Researcher: The target is an OmpH family outer membrane protein from unclassified Candidatus Rokubacteria.

Target sequence: MKLRYHAAVAATSVIAAVGPVLAQTPGGPPAAGAAVSMTAAASRIGVVDVQKVLARSAAGVSARDQLEREKASMQKEMDTKRQELDKLRDELEKKGPLLTVDARRDKQDAYERKRRDAARLADDYQKELEKKEQTLLTRVLQDLSGIIERVARERGYAMIIERRGLLYASAEADVTEEIIRVYDQESATKGKK

Starting minibinder sequence: SFEMDRSQFFDWLDAFVEAVGGSSPAREEFRRSLEEAETLEDLEEAAIALLQALSKAVIEEGKTHYLKGMWELSLILTALDYRIEQERAANS

Modelled complex:
Amino acid sequence: MKLRYHAAVAATSVIAAVGPVLAQTPGGPPAAGAAVSMTAAASRIGVVDVQKVLARSAAGVSARDQLEREKASMQKEMDTKRQELDKLRDELEKKGPLLTVDARRDKQDAYERKRRDAARLADDYQKELEKKEQTLLTRVLQDLSGIIERVARERGYAMIIERRGLLYASAEADVTEEIIRVYDQESATKGKK
Amino acid sequence: SFEMDRSQFFDWLDAFVEAVGGSSPAREEFRRSLEEAETLEDLEEAAIALLQALSKAVIEEGKTHYLKGMWELSLILTALDYRIEQERAANS
């Protein structure tokens, strides 16, 4: 069986966005040397809400704001190109019958070239935006894996599981706010550079 | 580049599910759900179901070697959520 075309294309884009992170995910288990902590391993499970970290962390908000600014800039440039094409088309319609055959042909060729250039630019902008999205998400997700590991080791968690993998977790198990605080603290230090 | 052909996508998907782990029934259910998916929300629901099955195996059966794959699945879920938000914003 096959995915519907639209769903398959969207899934491919999502997998491509995550794929570099999967290839570079740290491989070492953090719980090595915890044999005497068997009770802690069995009883101390932490929970993190990754969506909340992205939505509320300074780095997550900054990444979203950066993407919105890039998108707005690209749209503004494409609007300018559309206006130039509209103007050239109007000139060709109004003044074309008054031109020589050669002059009209030259103006038509210029219009077609500008149209192709605008289409190519639009395609290039789409690809550039997708690459920027992938880069920003990969960076945030790599940062989170390191922070989660440190918080787990410092707080004595045997494991930390993503909220969506559990039906229920108590507030005491939830380390999301601490992870946000640690991430914001690290981001403020690095952002000074 | 942007898209794998359909055959390459399913080959990658099979390798990913194998690497993440899970029981044979959970892997087959996930594959079936992906093949039947029509929306990004369908894909998200399938990934959550797999994540929950792996969490159960870790907690109840002690299969802690699944934890790495569960984190990777969480990354996919996070990217799916972002794409869903972008598509909803574009449609609004």

Modeller: All structures and binding outcomes here are computed predictions, not laboratory measurements.

Researcher: The first round changes L to P at position 75, in the binder's fourth helix. The leucine rests against target V21 and L141. Does this hurt binding?

Modeller: Yes, predicted binding falls sharply, and the binder has no reliable placement on the target. Proline lacks the backbone NH needed for helical hydrogen bonding, so it probably distorts the helix that supplies much of the interface. The starting sequence remains the working design.

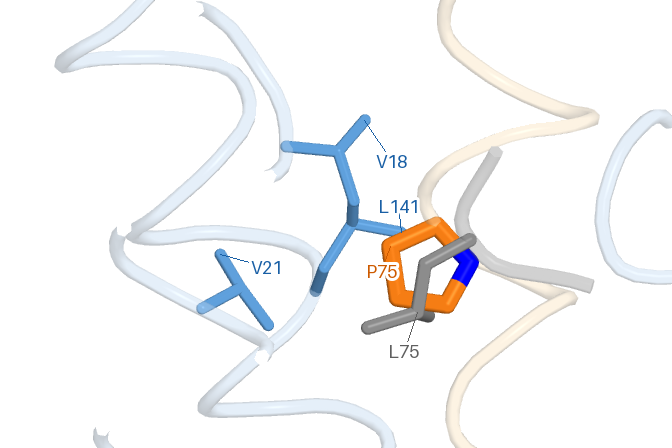
L to P at position 75 on the earlier pose, with the old side chain gray, the new one orange, and target V18, V21 and L141 blue. Only one of the repeated predictions is pictured each time, with dashes for its possible hydrogen bonds; only those that persist from model to model count as bonds in the text.

Researcher: Binder R6, in the first helix, has no consistent target contact. Would R to N at position 6 compromise the hold?

Modeller: Yes, the predicted hold weakens, so R6 stays. The asparagine grazes target L3 and A8, binder F10 meets target L3, and binder W71 trades target V50 for P29. Asparagine's lower preference for helices may contribute, but the contacts offer no clear explanation.

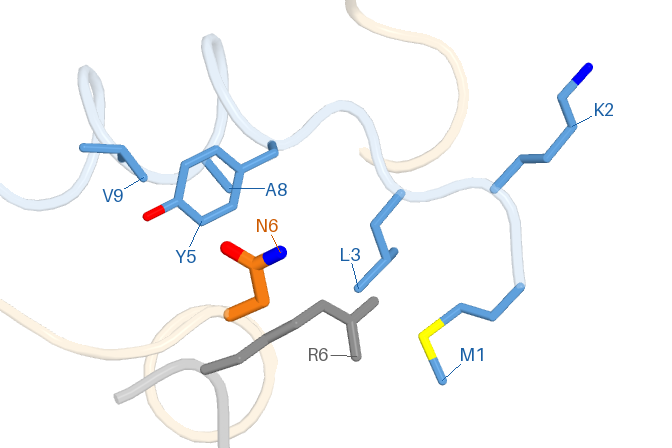
R to N at position 6, with target M1, K2, L3, Y5, A8 and V9.

Researcher: I only have budget for variants that improve binding. Binder K68, in the fourth helix, just brushes target T25 and P26. Does K to I at position 68 qualify?

Modeller: It doesn't; modelled binding drops steeply, with no dependable pose. Such faint contacts don't explain so large a loss. Possibly a branched hydrophobic residue is ill suited to a spot where lysine can face water.

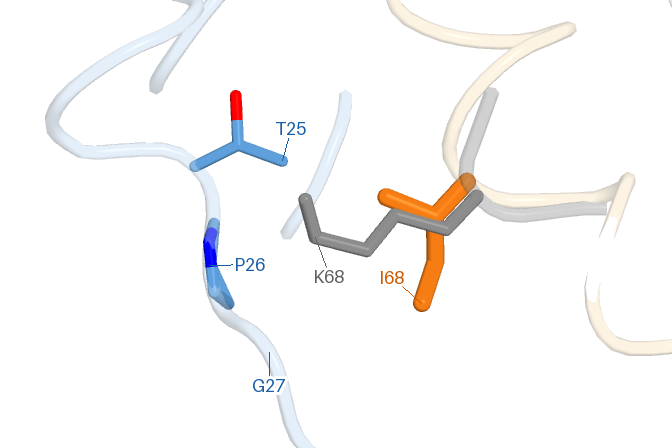
K to I at position 68 on the earlier pose, with target T25, P26 and G27.

Researcher: On the same helix, L77 lies against target R164. If the working design acquires L to Q at position 77, which way does binding move?

Modeller: Far downward, in the prediction, and the binder's placement becomes uncertain. Leucine can cover the hydrocarbon stretch of an arginine side chain, a job that polar glutamine probably does poorly.

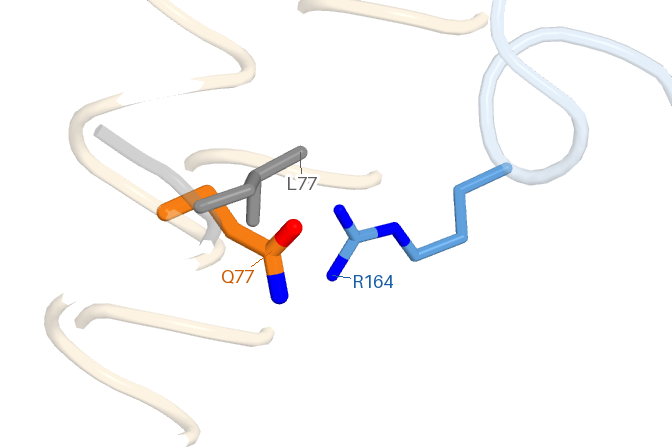
L to Q at position 77 on the earlier pose, with target R164.

Researcher: Binder S55, in the third helix, hydrogen bonds to the backbone of target G165. Does S to N at position 55 hurt binding?

Modeller: Yes, it is predicted to hurt badly, and no trustworthy pose emerges. Asparagine can also form hydrogen bonds, but its larger amide probably cannot fit as close to the target backbone as serine's hydroxyl does.

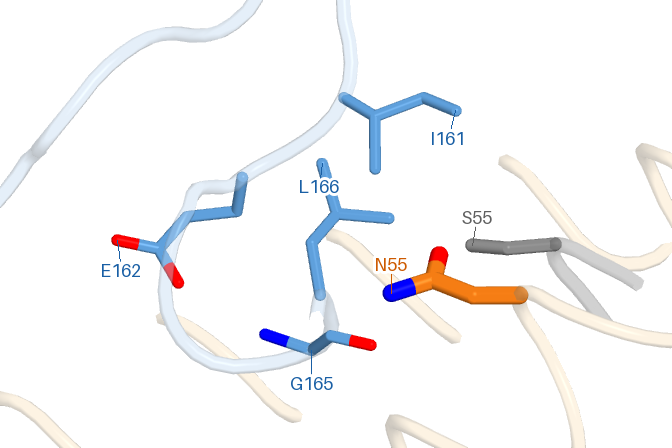
S to N at position 55, with target I161, E162, G165 and L166.

Researcher: E38, in a binder loop, contacts target R4. Would E to P at position 38 loosen the hold?

Modeller: Unlikely; the computed hold stays about the same, and the substitution is not kept. Proline meets target L3 in a shifted pose. Binder M4 and W12 gain contact with target E130, while contacts with target A10 and I15 disappear. The loop presumably tolerates proline, and the gains may offset the losses.

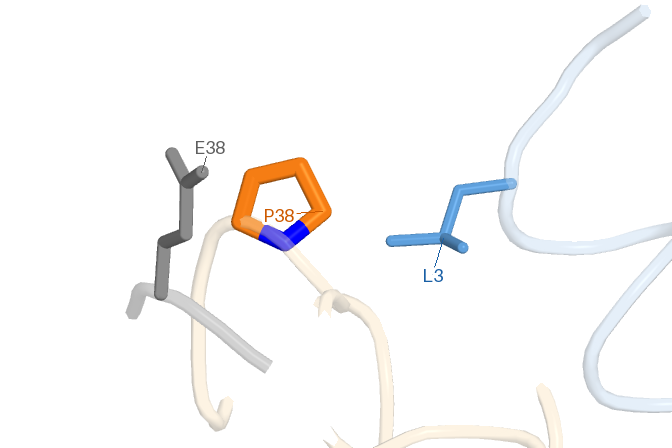
E to P at position 38, with the old binder laid onto the new pose beside target L3.

Researcher: Back to binder L75 and its neighbours, target V21 and L141. Does L to M at position 75 earn a place in my budget?

Modeller: It does; predicted binding goes up, and this becomes the working design. Methionine keeps the contact with L141 but not V21. The pose shifts, binder Q52 loses its hydrogen bond to the backbone of target R164, and binder T78 leaves target V50. Those losses don't explain a gain, but flexible methionine may settle better against L141 while, unlike proline, preserving the helix.

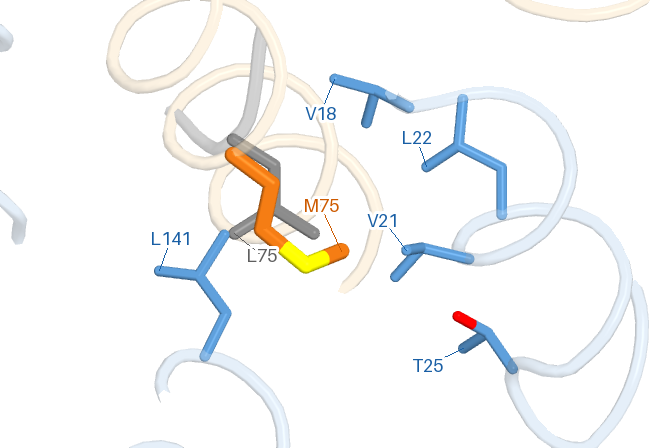
L to M at position 75, with target V18, V21, L22, T25 and L141.

Researcher: One helical turn along, binder A79 only just reaches target L137. Supposing we add A to I at position 79, where does binding go?

Modeller: Upward, by the prediction, so I79 joins M75 in the working design. Isoleucine nestles against target V14, L137 and L141. As the pose adjusts, binder T78 regains target V50 and binder Y82 reaches target R64 and L67, though binder M70 leaves target I161. The larger side chain likely covers hydrophobic surface that alanine leaves open.

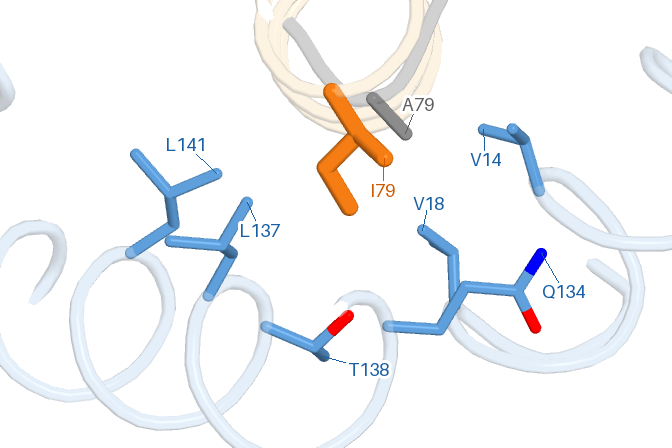
A to I at position 79, with target V14, V18, Q134, L137, T138 and L141.

Researcher: Binder F16, in the first helix, now leans on target V21. Does F to L at position 16 hurt binding?

Modeller: No, predicted binding is essentially unchanged, and F16 stays. Leucine finds no lasting partner. In the shifted pose, binder D11 hydrogen bonds to the backbone of target Y5, binder D5 nears the like-charged target E130, and binder R83 loses its bond to that glutamate's backbone. The phenylalanine contact appears dispensable.

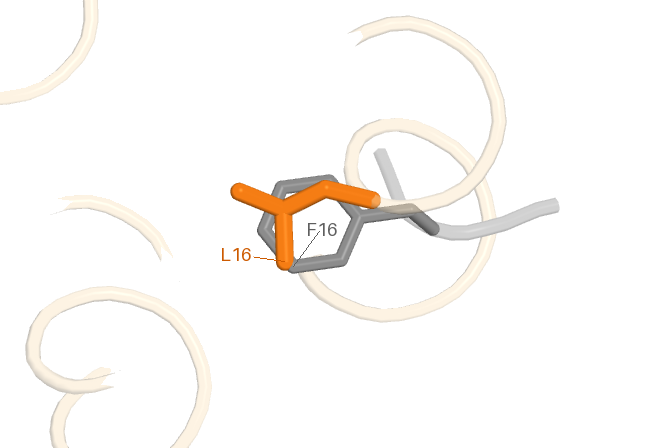
F to L at position 16, with the old binder laid onto the new pose and no target residue near enough to draw.

Researcher: Binder L51, in the third helix, sits against target R164 and G165. Would L to H at position 51 compromise the hold?

Modeller: Yes, the modelled hold is far weaker, with no convincing placement. Histidine's rigid, polar ring may be hard to accommodate so close to the target backbone.

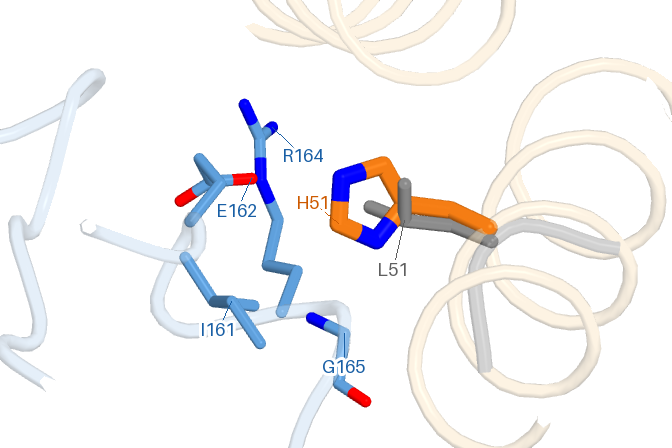
L to H at position 51 on the earlier pose, with target I161, E162, R164 and G165.

Researcher: Binder W71, in the fourth helix, contacts target V50, L144, S145 and I148. Does W to V at position 71 qualify for my budget?

Modeller: It doesn't; predicted binding is flat, so W71 stays. Valine makes no persistent target contact, and the pose shifts. Binder S74 now hydrogen bonds to target E162 instead of simply resting against it, while binder I59 and T78 lose target I161 and L54, respectively. The rearrangement may compensate, but the contacts don't settle why losing tryptophan costs so little.

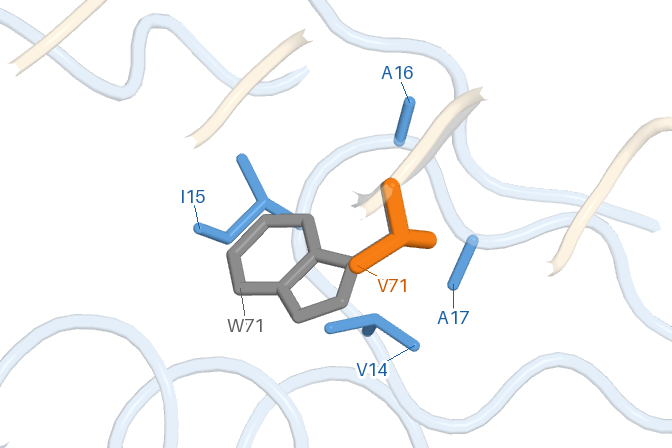
W to V at position 71, with the old binder laid onto the new pose beside target V14, I15, A16 and A17.

Researcher: Consider binder L51 again, against target R164 and G165. With L to S at position 51, which direction would binding move?

Modeller: Upward, as computed, and S51 enters the working design. Serine only skims those same residues, the pose shifts, and binder R83 stops packing against target E130. Given the histidine result, size may matter more than polarity here: a small side chain could let the helix seat more comfortably.

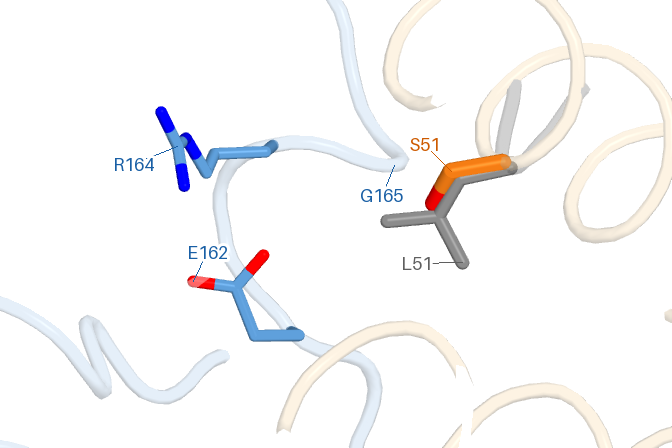
L to S at position 51, with target E162, R164 and G165.

Researcher: Binder M4, in the first helix, touches target E130. Does M to R at position 4 hurt binding?

Modeller: No, expected binding is about the same, and M4 stays. The pose shifts, with arginine making only glancing contact with target E130 and K131. No salt bridge appears, perhaps because the lysine's positive charge offsets attraction to the glutamate.

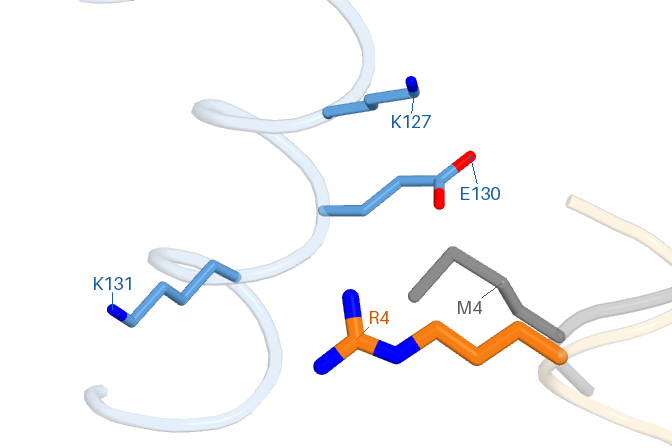
M to R at position 4, with target K127, E130 and K131.

Researcher: Binder D81, in the fourth helix, touches and hydrogen bonds to target Q51 and forms a salt bridge with target R164. Would D to T at position 81 weaken the hold?

Modeller: Yes, severely, according to the prediction, which gives no reliable pose. Neutral threonine cannot replace the salt bridge and probably cannot reproduce aspartate's hydrogen bonding geometry either.

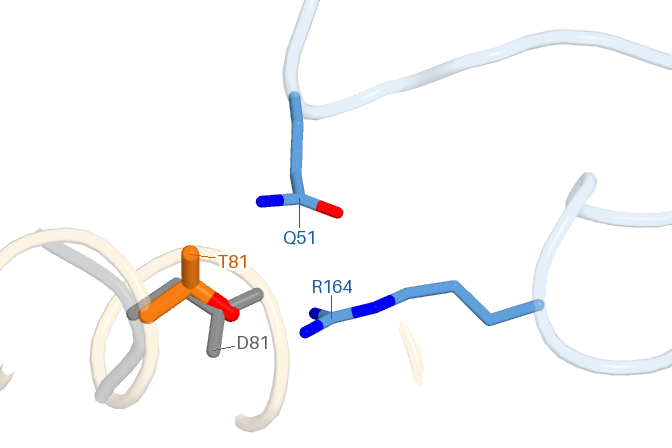
D to T at position 81 on the earlier pose, with target Q51 and R164.

Researcher: On that same helix, S74 rests against target E162. Does S to K at position 74 merit a share of my budget?

Modeller: It doesn't; predicted binding falls a long way. The binder adopts a different pose, where lysine contacts target E133 and forms a salt bridge with it. The long side chain probably doesn't fit beside E162, despite their complementary charges.

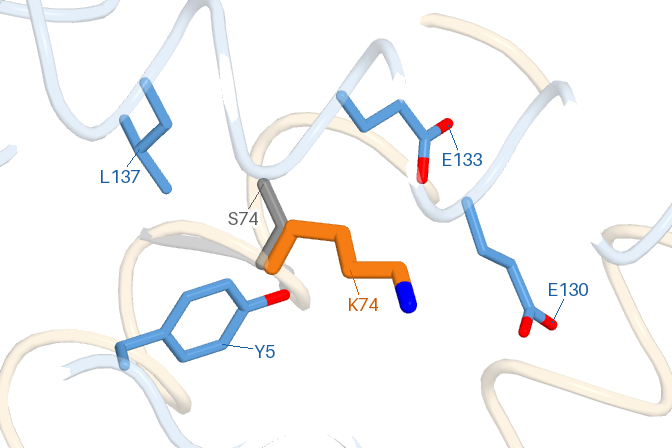
S to K at position 74, with the old binder laid onto the new pose beside target Y5, E130, E133 and L137.

Researcher: Which design ranks best overall?

Modeller: The one combining L to M at position 75, A to I at position 79 and L to S at position 51. Its predicted binding is far better than the starting design's, and its interface is modelled with confidence.

Final sequence: SFEMDRSQFFDWLDAFVEAVGGSSPAREEFRRSLEEAETLEDLEEAAIALSQALSKAVIEEGKTHYLKGMWELSMILTILDYRIEQERAANS

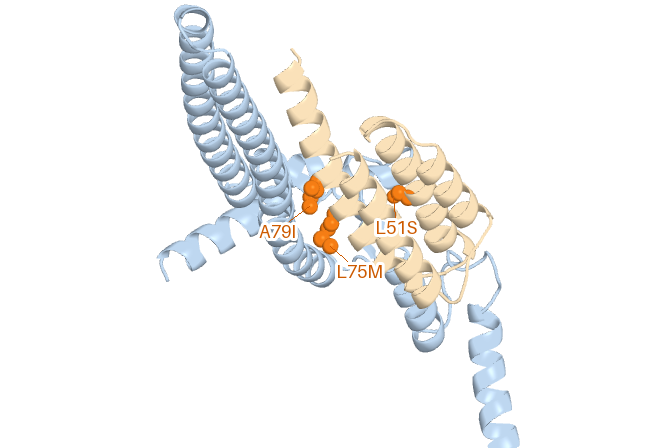
The whole final complex, with the target pale blue, the binder pale orange and the side chains that differ from the start as orange spheres.

Researcher: What does this target want from a binder?

Modeller: The predictions favor an interface carried by the binder's third and fourth helices. Target L137 and L141 suit hydrophobic partners, with flexible methionine at binder position 75 and isoleucine rather than alanine at 79. Around target E162, R164 and G165, the preference is for small side chains, with serine at binder positions 51, 55 and 74. Target R164 also appears to need both hydrophobic cover from binder L77 and negative charge from binder D81.

The predictions argue against proline within the fourth helix, bulkier replacements for those serines, and glutamine at 77 or threonine at 81. They also favor keeping binder R6 and K68 despite their sparse contacts, while the well-connected W71 tolerates valine, so contacts alone are an incomplete guide to what can change.